# Varying a nanobody against the formate dehydrogenase F4B subunit

Our target is the formate dehydrogenase F4B subunit from Hyphomicrobiales.

Here is its sequence: MSSDDAEADAFLAFVERIASFDTRLSQLQAAILAAAHLDLAHDTRSFANKLGVSHALVLRELTELEMLGDLLAITRRDARTLRTHYELTADGKRLLTGPSEA

And here is our starting nanobody, numbered sequentially along the chain: EVQLLESGGGLVQPGGSLRLSCAASGFDFGDFGMSWVRQAPGKGPEWVSGINADGSNTYYARSVEGRFTISRDNSKNTLYLQMNSLRAEDTAVYYCAKTLLLDRRSIHYEILHRGQGTLVTVSS

Modelled complex:
Amino acid sequence: MSSDDAEADAFLAFVERIASFDTRLSQLQAAILAAAHLDLAHDTRSFANKLGVSHALVLRELTELEMLGDLLAITRRDARTLRTHYELTADGKRLLTGPSEA
Amino acid sequence: EVQLLESGGGLVQPGGSLRLSCAASGFDFGDFGMSWVRQAPGKGPEWVSGINADGSNTYYARSVEGRFTISRDNSKNTLYLQMNSLRAEDTAVYYCAKTLLLDRRSIHYEILHRGQGTLVTVSS
Repeated sequence: MSSDDAEADAFLAFVERIASFDTRLSQLQAAILAAAHLDLAHDTRSFANKLGVSHALVLRELTELEMLGDLLAITRRDARTLRTHYELTADGKRLLTGPSEA
Repeated sequence: EVQLLESGGGLVQPGGSLRLSCAASGFDFGDFGMSWVRQAPGKGPEWVSGINADGSNTYYARSVEGRFTISRDNSKNTLYLQMNSLRAEDTAVYYCAKTLLLDRRSIHYEILHRGQGTLVTVSS
């Protein structure tokens, strides 16, 4: 672990902001989007390990996030382990980075 | 409703031991990492120790490593902190927190929940 203390503080502030922006999102769902945006995790197992939460919880939260339909896309599912890979959609990327690059 | 109820605090002499417990309810305890955070009089909160959801990884602040042991019993929805070799500077209110464990030393416990706290006083 290197300079992750400052990164962790920034990550948590970002999660809080995302959750306040879209009240449909749970705090963990906002964390899933934030982690994908910051290239910290792109699958359910990596996310669970990174944040110290159970894989089953991440799968449930991801299912709810996927049902919203516009921010995140599933790229692969492992049928045996249920490890599920995902990426932000173009809409998800725009939401999290804002319109400053336009 | 998430509830975290700390207990086991009290007055102890330097070099003594205490065991804190935190009874959790209102959420799936085994799905979340947990932490102990303390706040000494007139100071800001200080993260003390953390443990991941299944208990396989434990983490400690440098100031307590080797003296404190975090553990959990997911079948009883209970988090523990065994504190040995207590020092005057360990005097604080100790809080149990439902946290994300993104970083072993800098997890911000306040994004989820914390309990009411239990007072530990280390004094001659």

Every structure and binding effect we discuss comes from computation, not from measurement.

## 1. D31A

We begin in CDR1. Under D31A, the interface is predicted to become far weaker. The binder's Asp31 hydrogen bonds with target Ser54, including backbone to backbone, rests against Ser54 and Leu57, and forms a salt bridge with Arg60. With alanine there, the nanobody cannot be placed reliably on the target. Removing the carboxylate probably takes away an anchor, and we keep the starting design as the parent sequence.

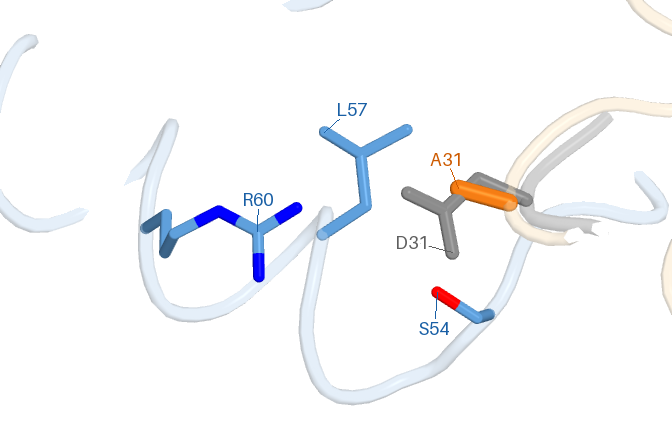
D31A beside target Ser54, Leu57 and Arg60, with the old side chain in gray, the new one in orange and the target's residues in blue. Only one of the repeated predictions is pictured each time, with dashes for its possible hydrogen bonds; the text goes by what most predictions agree on, which may be fewer bonds.

## 2. A53I

With A53I in place in CDR2, the target is expected to be engaged less well than by the parent sequence. Our Ala53 makes a backbone hydrogen bond with target Gly52 and sits against Val53. The isoleucine variant yields no dependable structure of the complex. Where backbones come this close, there may be little room for a branched side chain, so alanine stays.

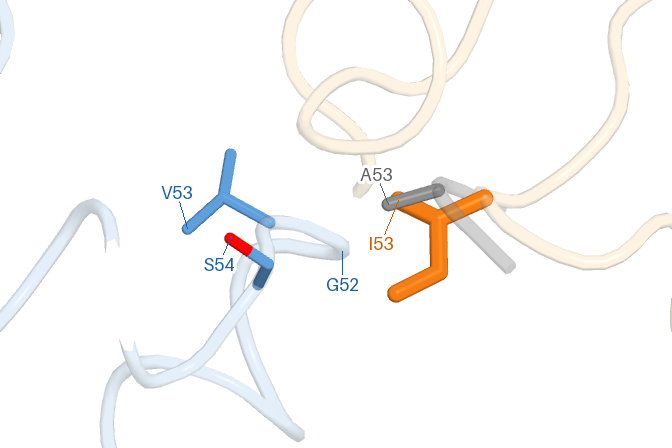
A53I with target Gly52, Val53 and Ser54.

## 3. F32W

Back in CDR1, F32W appears beneficial to predicted binding. The binder's Phe32 leans on target Leu57, whereas tryptophan reaches both Leu57 and Val53. Over in CDR3, our His108 also picks up contact with target Ala8. The larger ring plausibly covers more of a hydrophobic patch, and we carry F32W forward.

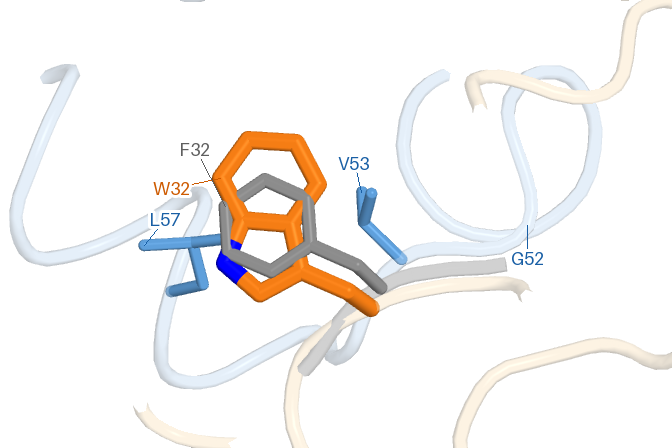
F32W with target Gly52, Val53 and Leu57.

## 4. D31S

The computed binding call for D31S is a loss. Serine preserves aspartate's hydrogen bonding to target Ser54 and its contact with Leu57, but gives up the packing against Ser54 and the salt bridge to Arg60. This suggests that a small polar group does only part of the job, and that the negative charge matters. We keep Asp31.

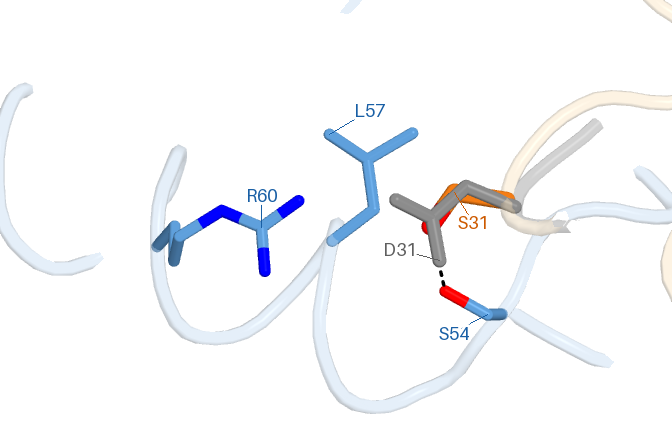
D31S with target Ser54, Leu57 and Arg60.

## 5. L100W and S106T

Now to CDR3. The predicted outcome of L100W with S106T is no real change in binding. Our Leu100 contacts target Leu51, and tryptophan adds Val15, Gln27, Leu28 and Ala31. Meanwhile, our Ser106 lies against target Asp4 and hydrogen bonds to it, while threonine only grazes it. A gain and a loss may cancel here, though this step cannot separate them. Neither mutation is kept.

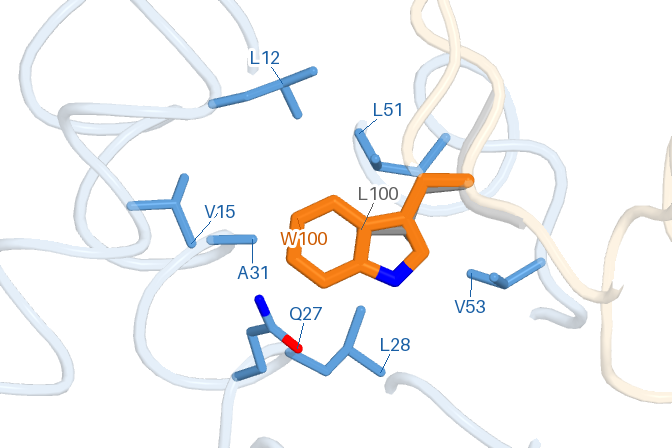
L100W among target residues including Val15, Gln27, Leu28, Ala31 and Leu51.

## 6. N52S

The modelled effect of N52S on binding is detrimental. In CDR2, Asn52 fits against target Gly52, and the shorter serine hardly reaches it. Glycine offers only backbone to rest on, so asparagine's length or its amide may suit this spot. The parent sequence stands.

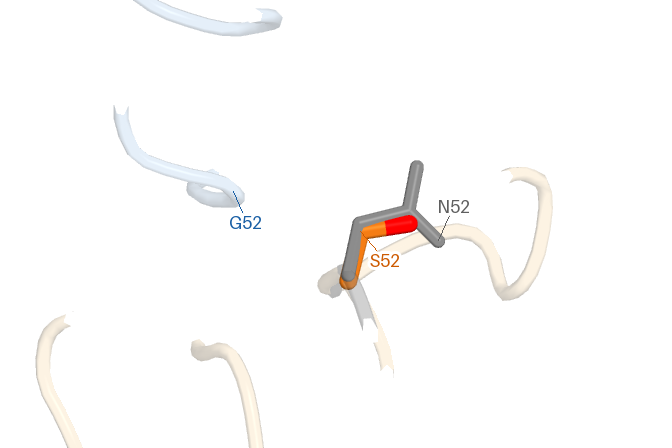
N52S on the binder, next to target Gly52.

## 7. W32M

Under W32M, the interface is expected to become weaker. Our Trp32 spans target Val53 and Leu57, while methionine holds on to Val53 alone. Methionine is hydrophobic too, but a slim, flexible chain probably covers this surface less well than a broad, rigid ring. Tryptophan stays.

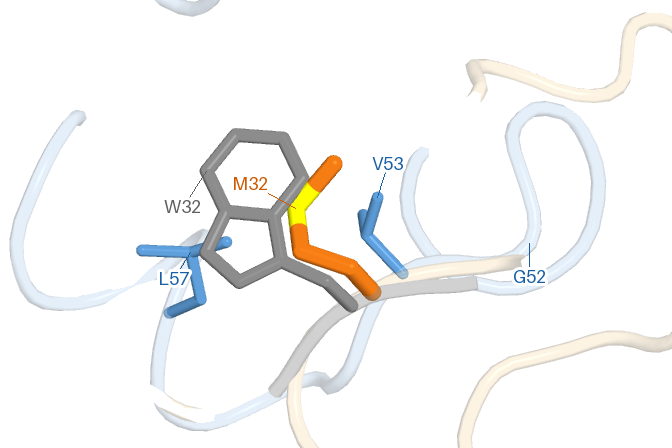
W32M with target Gly52, Val53 and Leu57.

## 8. L100I and L102W

With L100I and L102W in CDR3, the target is predicted to be engaged about as well as by the parent sequence. Our residue 100 touches target Leu51 either way. Our Leu102 meets target Ala8, Phe11 and Leu51, and tryptophan extends that to Glu7, Leu40 and Lys50. The binder's Asp103 also gains a salt bridge with target Lys50. Notice that a wider footprint brings no clear benefit, for reasons the contacts do not reveal. We leave both mutations behind.

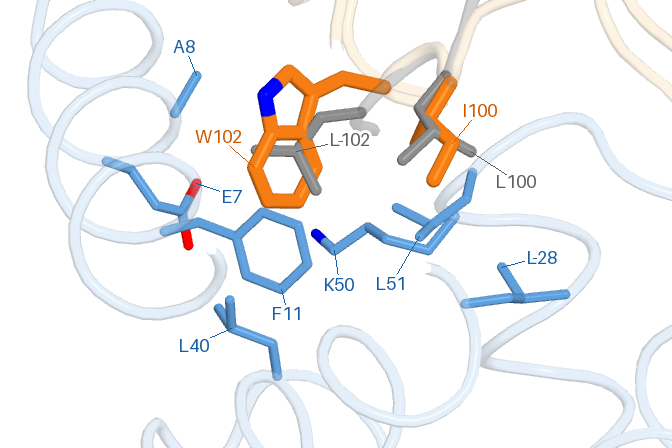
L100I and L102W with target Glu7, Ala8, Phe11, Leu28, Leu40, Lys50 and Leu51.

## 9. E110Y and L112I

Further along CDR3, E110Y with L112I appears beneficial to computed binding. Our Glu110 touches target Leu12, but brings its negative charge close to Glu16. Tyrosine removes that charge, lies against target Leu12 and Val15, and hydrogen bonds to Gln27. Our Leu112 only brushes the same Gln27, whereas isoleucine settles against it. A backbone hydrogen bond between binder Asp103 and target Lys50 is lost.

Relief of repulsion and closer packing could both contribute, and we cannot credit either mutation alone. Both enter the parent sequence.

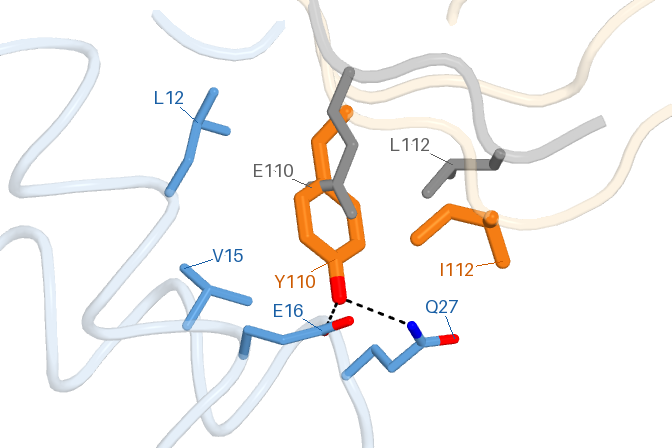
E110Y and L112I with target Leu12, Val15, Glu16 and Gln27.

## 10. G33L

The predicted binding call for G33L, in CDR1, is a gain. Our Gly33 makes a backbone hydrogen bond with target Gly52, and leucine packs against that residue instead. Our His108 also gains contact with target Asp9.

There are costs. On the binder, Trp32 loses contact with target Val53, Leu101 its backbone hydrogen bond to target Leu51, and Arg104 its salt bridge to target Glu7. The loops may be settling into a better overall fit, but the contacts alone do not explain the result. We carry G33L forward.

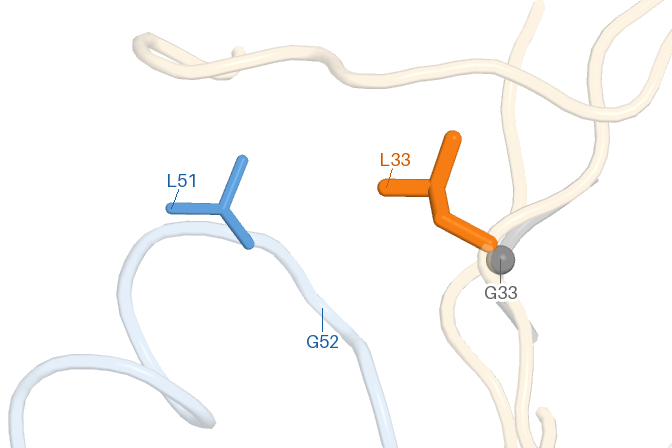
G33L with target Leu51 and Gly52.

## 11. W32G

The modelled outcome of W32G is a large loss of binding. In the current parent sequence, Trp32 rests on target Leu28 and Leu57. Glycine removes the whole side chain, and no trustworthy arrangement of the complex emerges. Lost hydrophobic coverage is a likely cause, which fits with phenylalanine and methionine also trailing tryptophan. Glycine may loosen the loop as well. We keep Trp32.

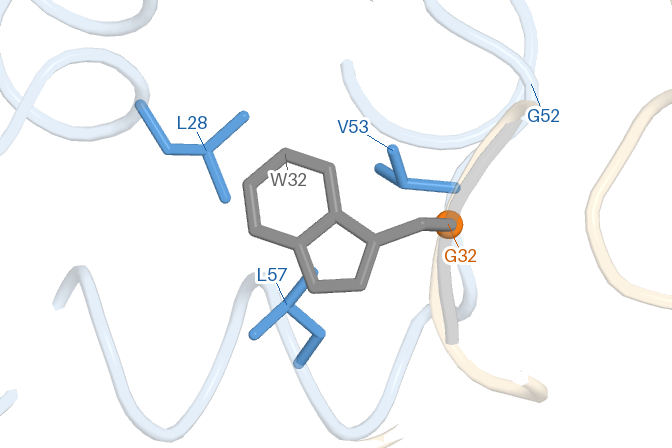
W32G, laid onto the pose of the parent sequence, with target Leu28, Gly52, Val53 and Leu57.

## 12. D31Q and H108F

The predicted effect of D31Q with H108F is strongly detrimental to binding. Our Asp31 holds target Ser54, Leu57 and Arg60, while our His108 lies along target Asp5, Ala8 and Asp9 and hydrogen bonds to Asp9. The variant has no reliable placement. Glutamine lacks the charge for the salt bridge, and phenylalanine lacks histidine's hydrogen-bonding nitrogens, so either or both could be responsible. Neither is kept.

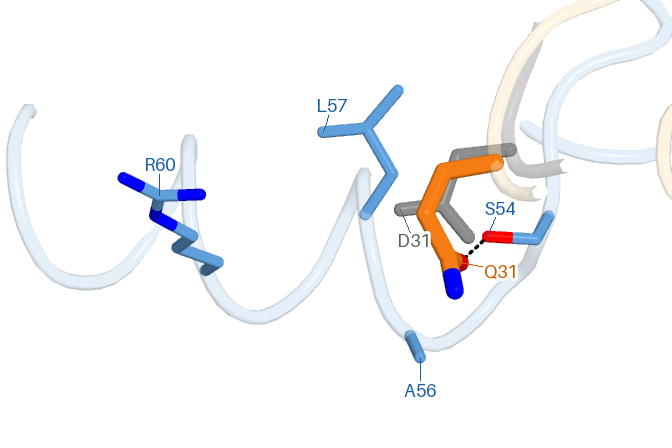
D31Q with target Ser54, Ala56, Leu57 and Arg60.

## 13. Y110I

Under Y110I, the computed interface becomes neither clearly stronger nor weaker. Our Tyr110 now lies against target Glu16 and Gln27. Isoleucine contacts Leu12, Val15 and Glu16 instead, and our Leu100 picks up target Gln27. So this position seems to accept more than one bulky, uncharged side chain. With no clear advantage to switching, tyrosine stays.

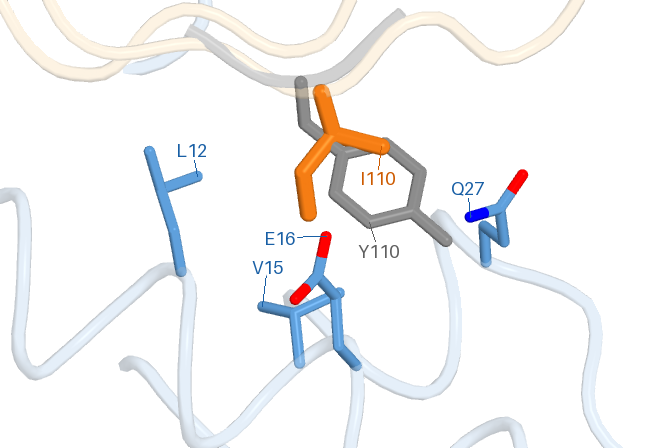
Y110I with target Leu12, Val15, Glu16 and Gln27.

## 14. L102W and Y109I

With L102W and Y109I in place, the target is predicted to be engaged far less well than by the parent sequence. Our Leu102 contacts target Ala8, Phe11 and Leu40, and tryptophan adds Glu7, Lys50 and Leu51. Our residue 109 only skims target Leu12, before and after. Elsewhere, binder Arg104 gains a salt bridge to target Glu7 but approaches the like charge of Lys50, and binder His108 loses its packing against target Asp9.

Those shifts might hurt, or Tyr109 might support the shape of CDR3. L102W is tolerated in step 8, but with a different partner and parent sequence, so the cause remains open. We take neither mutation.

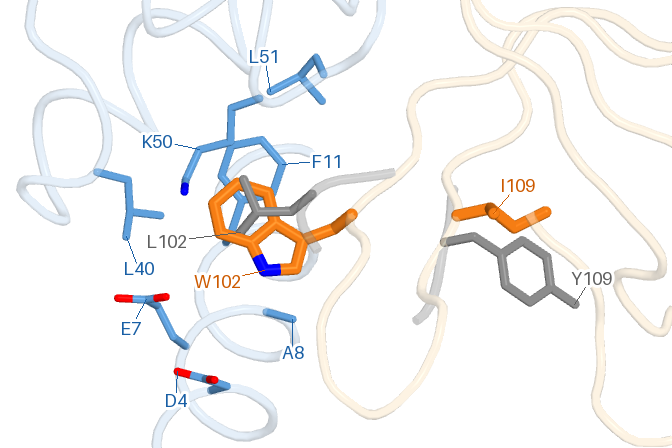
L102W and Y109I with target Asp4, Glu7, Ala8, Phe11, Leu40, Lys50 and Leu51.

## 15. I112Y

I112Y appears highly detrimental to modelled binding. Our Ile112, late in CDR3, sits against target Gln27, and with tyrosine the nanobody finds no convincing position on the target. We can only infer that the long aromatic side chain fits poorly in a space that accommodates leucine or isoleucine. Ile112 remains.

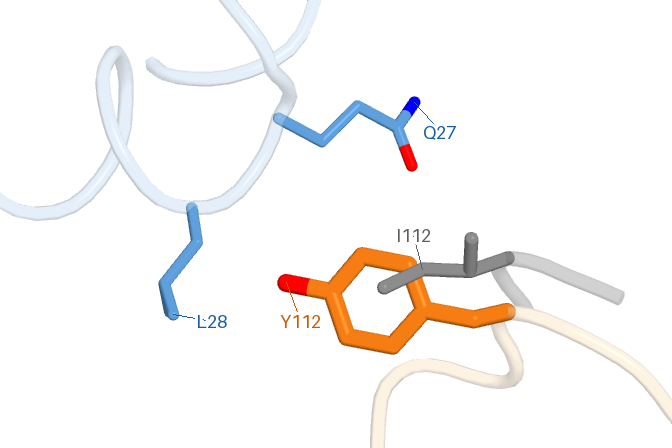
I112Y with target Gln27 and Leu28.

## 16. A53T and L101R

The computed binding call for A53T with L101R is a large loss. Our Ala53 still has its backbone hydrogen bond to target Gly52 and its contact with Val53, while our Leu101 makes only glancing contact with target Lys50 and Leu51. The variant's complex is too uncertain to read. Threonine branches like the isoleucine of step 2, and arginine would bring positive charge near target Lys50. Either could do harm, and both are dropped.

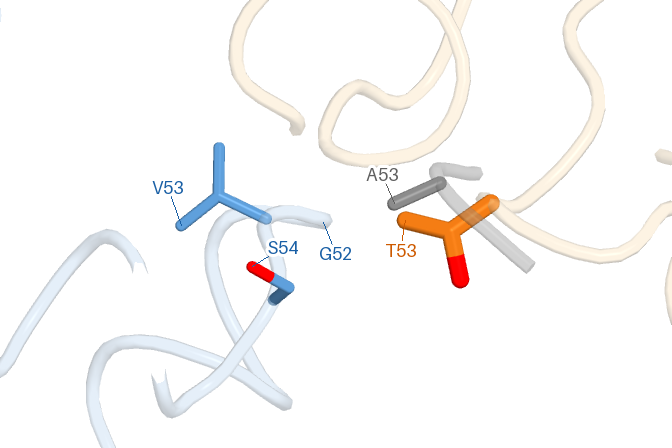
A53T with target Gly52, Val53 and Ser54.

## 17. N52S

On the current parent sequence, the predicted outcome of N52S is a loss of binding, as in step 6. This time serine keeps asparagine's contact with target Gly52, but our His108 loses its packing against target Asp5 and Ala8. Reach alone therefore cannot explain both steps. Perhaps asparagine helps set how the whole nanobody sits, and we retain it.

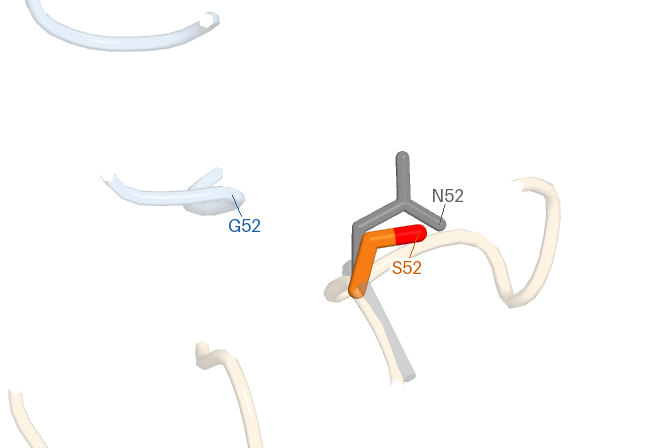
N52S on the binder, with target Gly52 alongside.

## 18. D31Y

The expected effect of D31Y on binding is severely detrimental. Our Asp31 hydrogen bonds to target Ser54 and pairs with Arg60, while the tyrosine variant gives no credible bound structure. A large neutral ring cannot supply the salt bridge and may crowd the site. Every replacement we have seen here lacks aspartate's charge, and the parent sequence is unchanged.

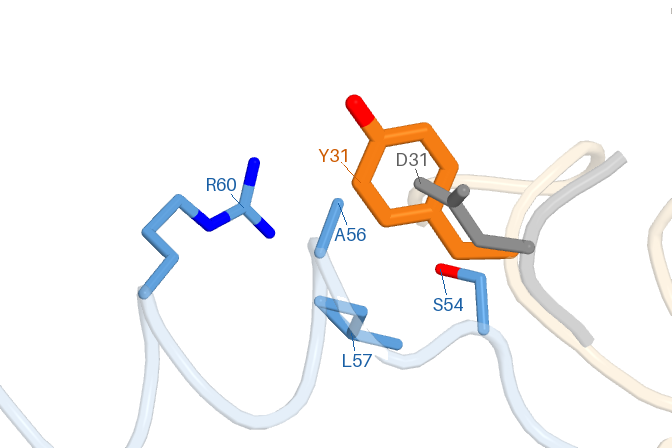
D31Y with target Ser54, Ala56, Leu57 and Arg60.

## What this target wants from a binder

Our best design is the one from step 10. It carries F32W, G33L, E110Y and L112I, and is predicted to bind far better than the start, with a confidently modelled interface.

Here is its sequence: EVQLLESGGGLVQPGGSLRLSCAASGFDFGDWLMSWVRQAPGKGPEWVSGINADGSNTYYARSVEGRFTISRDNSKNTLYLQMNSLRAEDTAVYYCAKTLLLDRRSIHYYIIHRGQGTLVTVSS

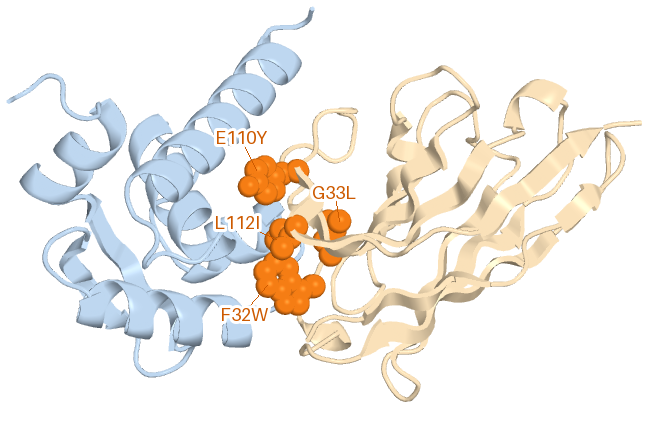
The whole final complex, with the target in pale blue, the binder in pale orange and the side chains that differ from the start as orange spheres.

So what do the predictions favor? In CDR1, they favor aspartate at 31, hydrogen bonding with target Ser54 and pairing with Arg60, which our Asp28 also engages. They favor a broad aromatic ring at 32, over target Leu28 and Leu57, and leucine over glycine at 33. In CDR2, they favor Asn52 and a small Ala53, close against the target loop at Gly52 and Val53.

In CDR3, binder Leu100 and Leu102 cover target Leu51, Ala8, Phe11 and Leu40, and variants with tryptophan at either position show no predicted gain. Our His108 offers a polar ring to target Asp5 and Asp9, though it is never changed alone. Near target Glu16 and Gln27, the favored pairing is an uncharged tyrosine or isoleucine at 110 with isoleucine at 112.

The predictions argue against removing the binder's charge at 31, shrinking 32 or 52, branching at 53, or putting tyrosine at 112. They also caution us against judging a mutation by how much of the target it touches.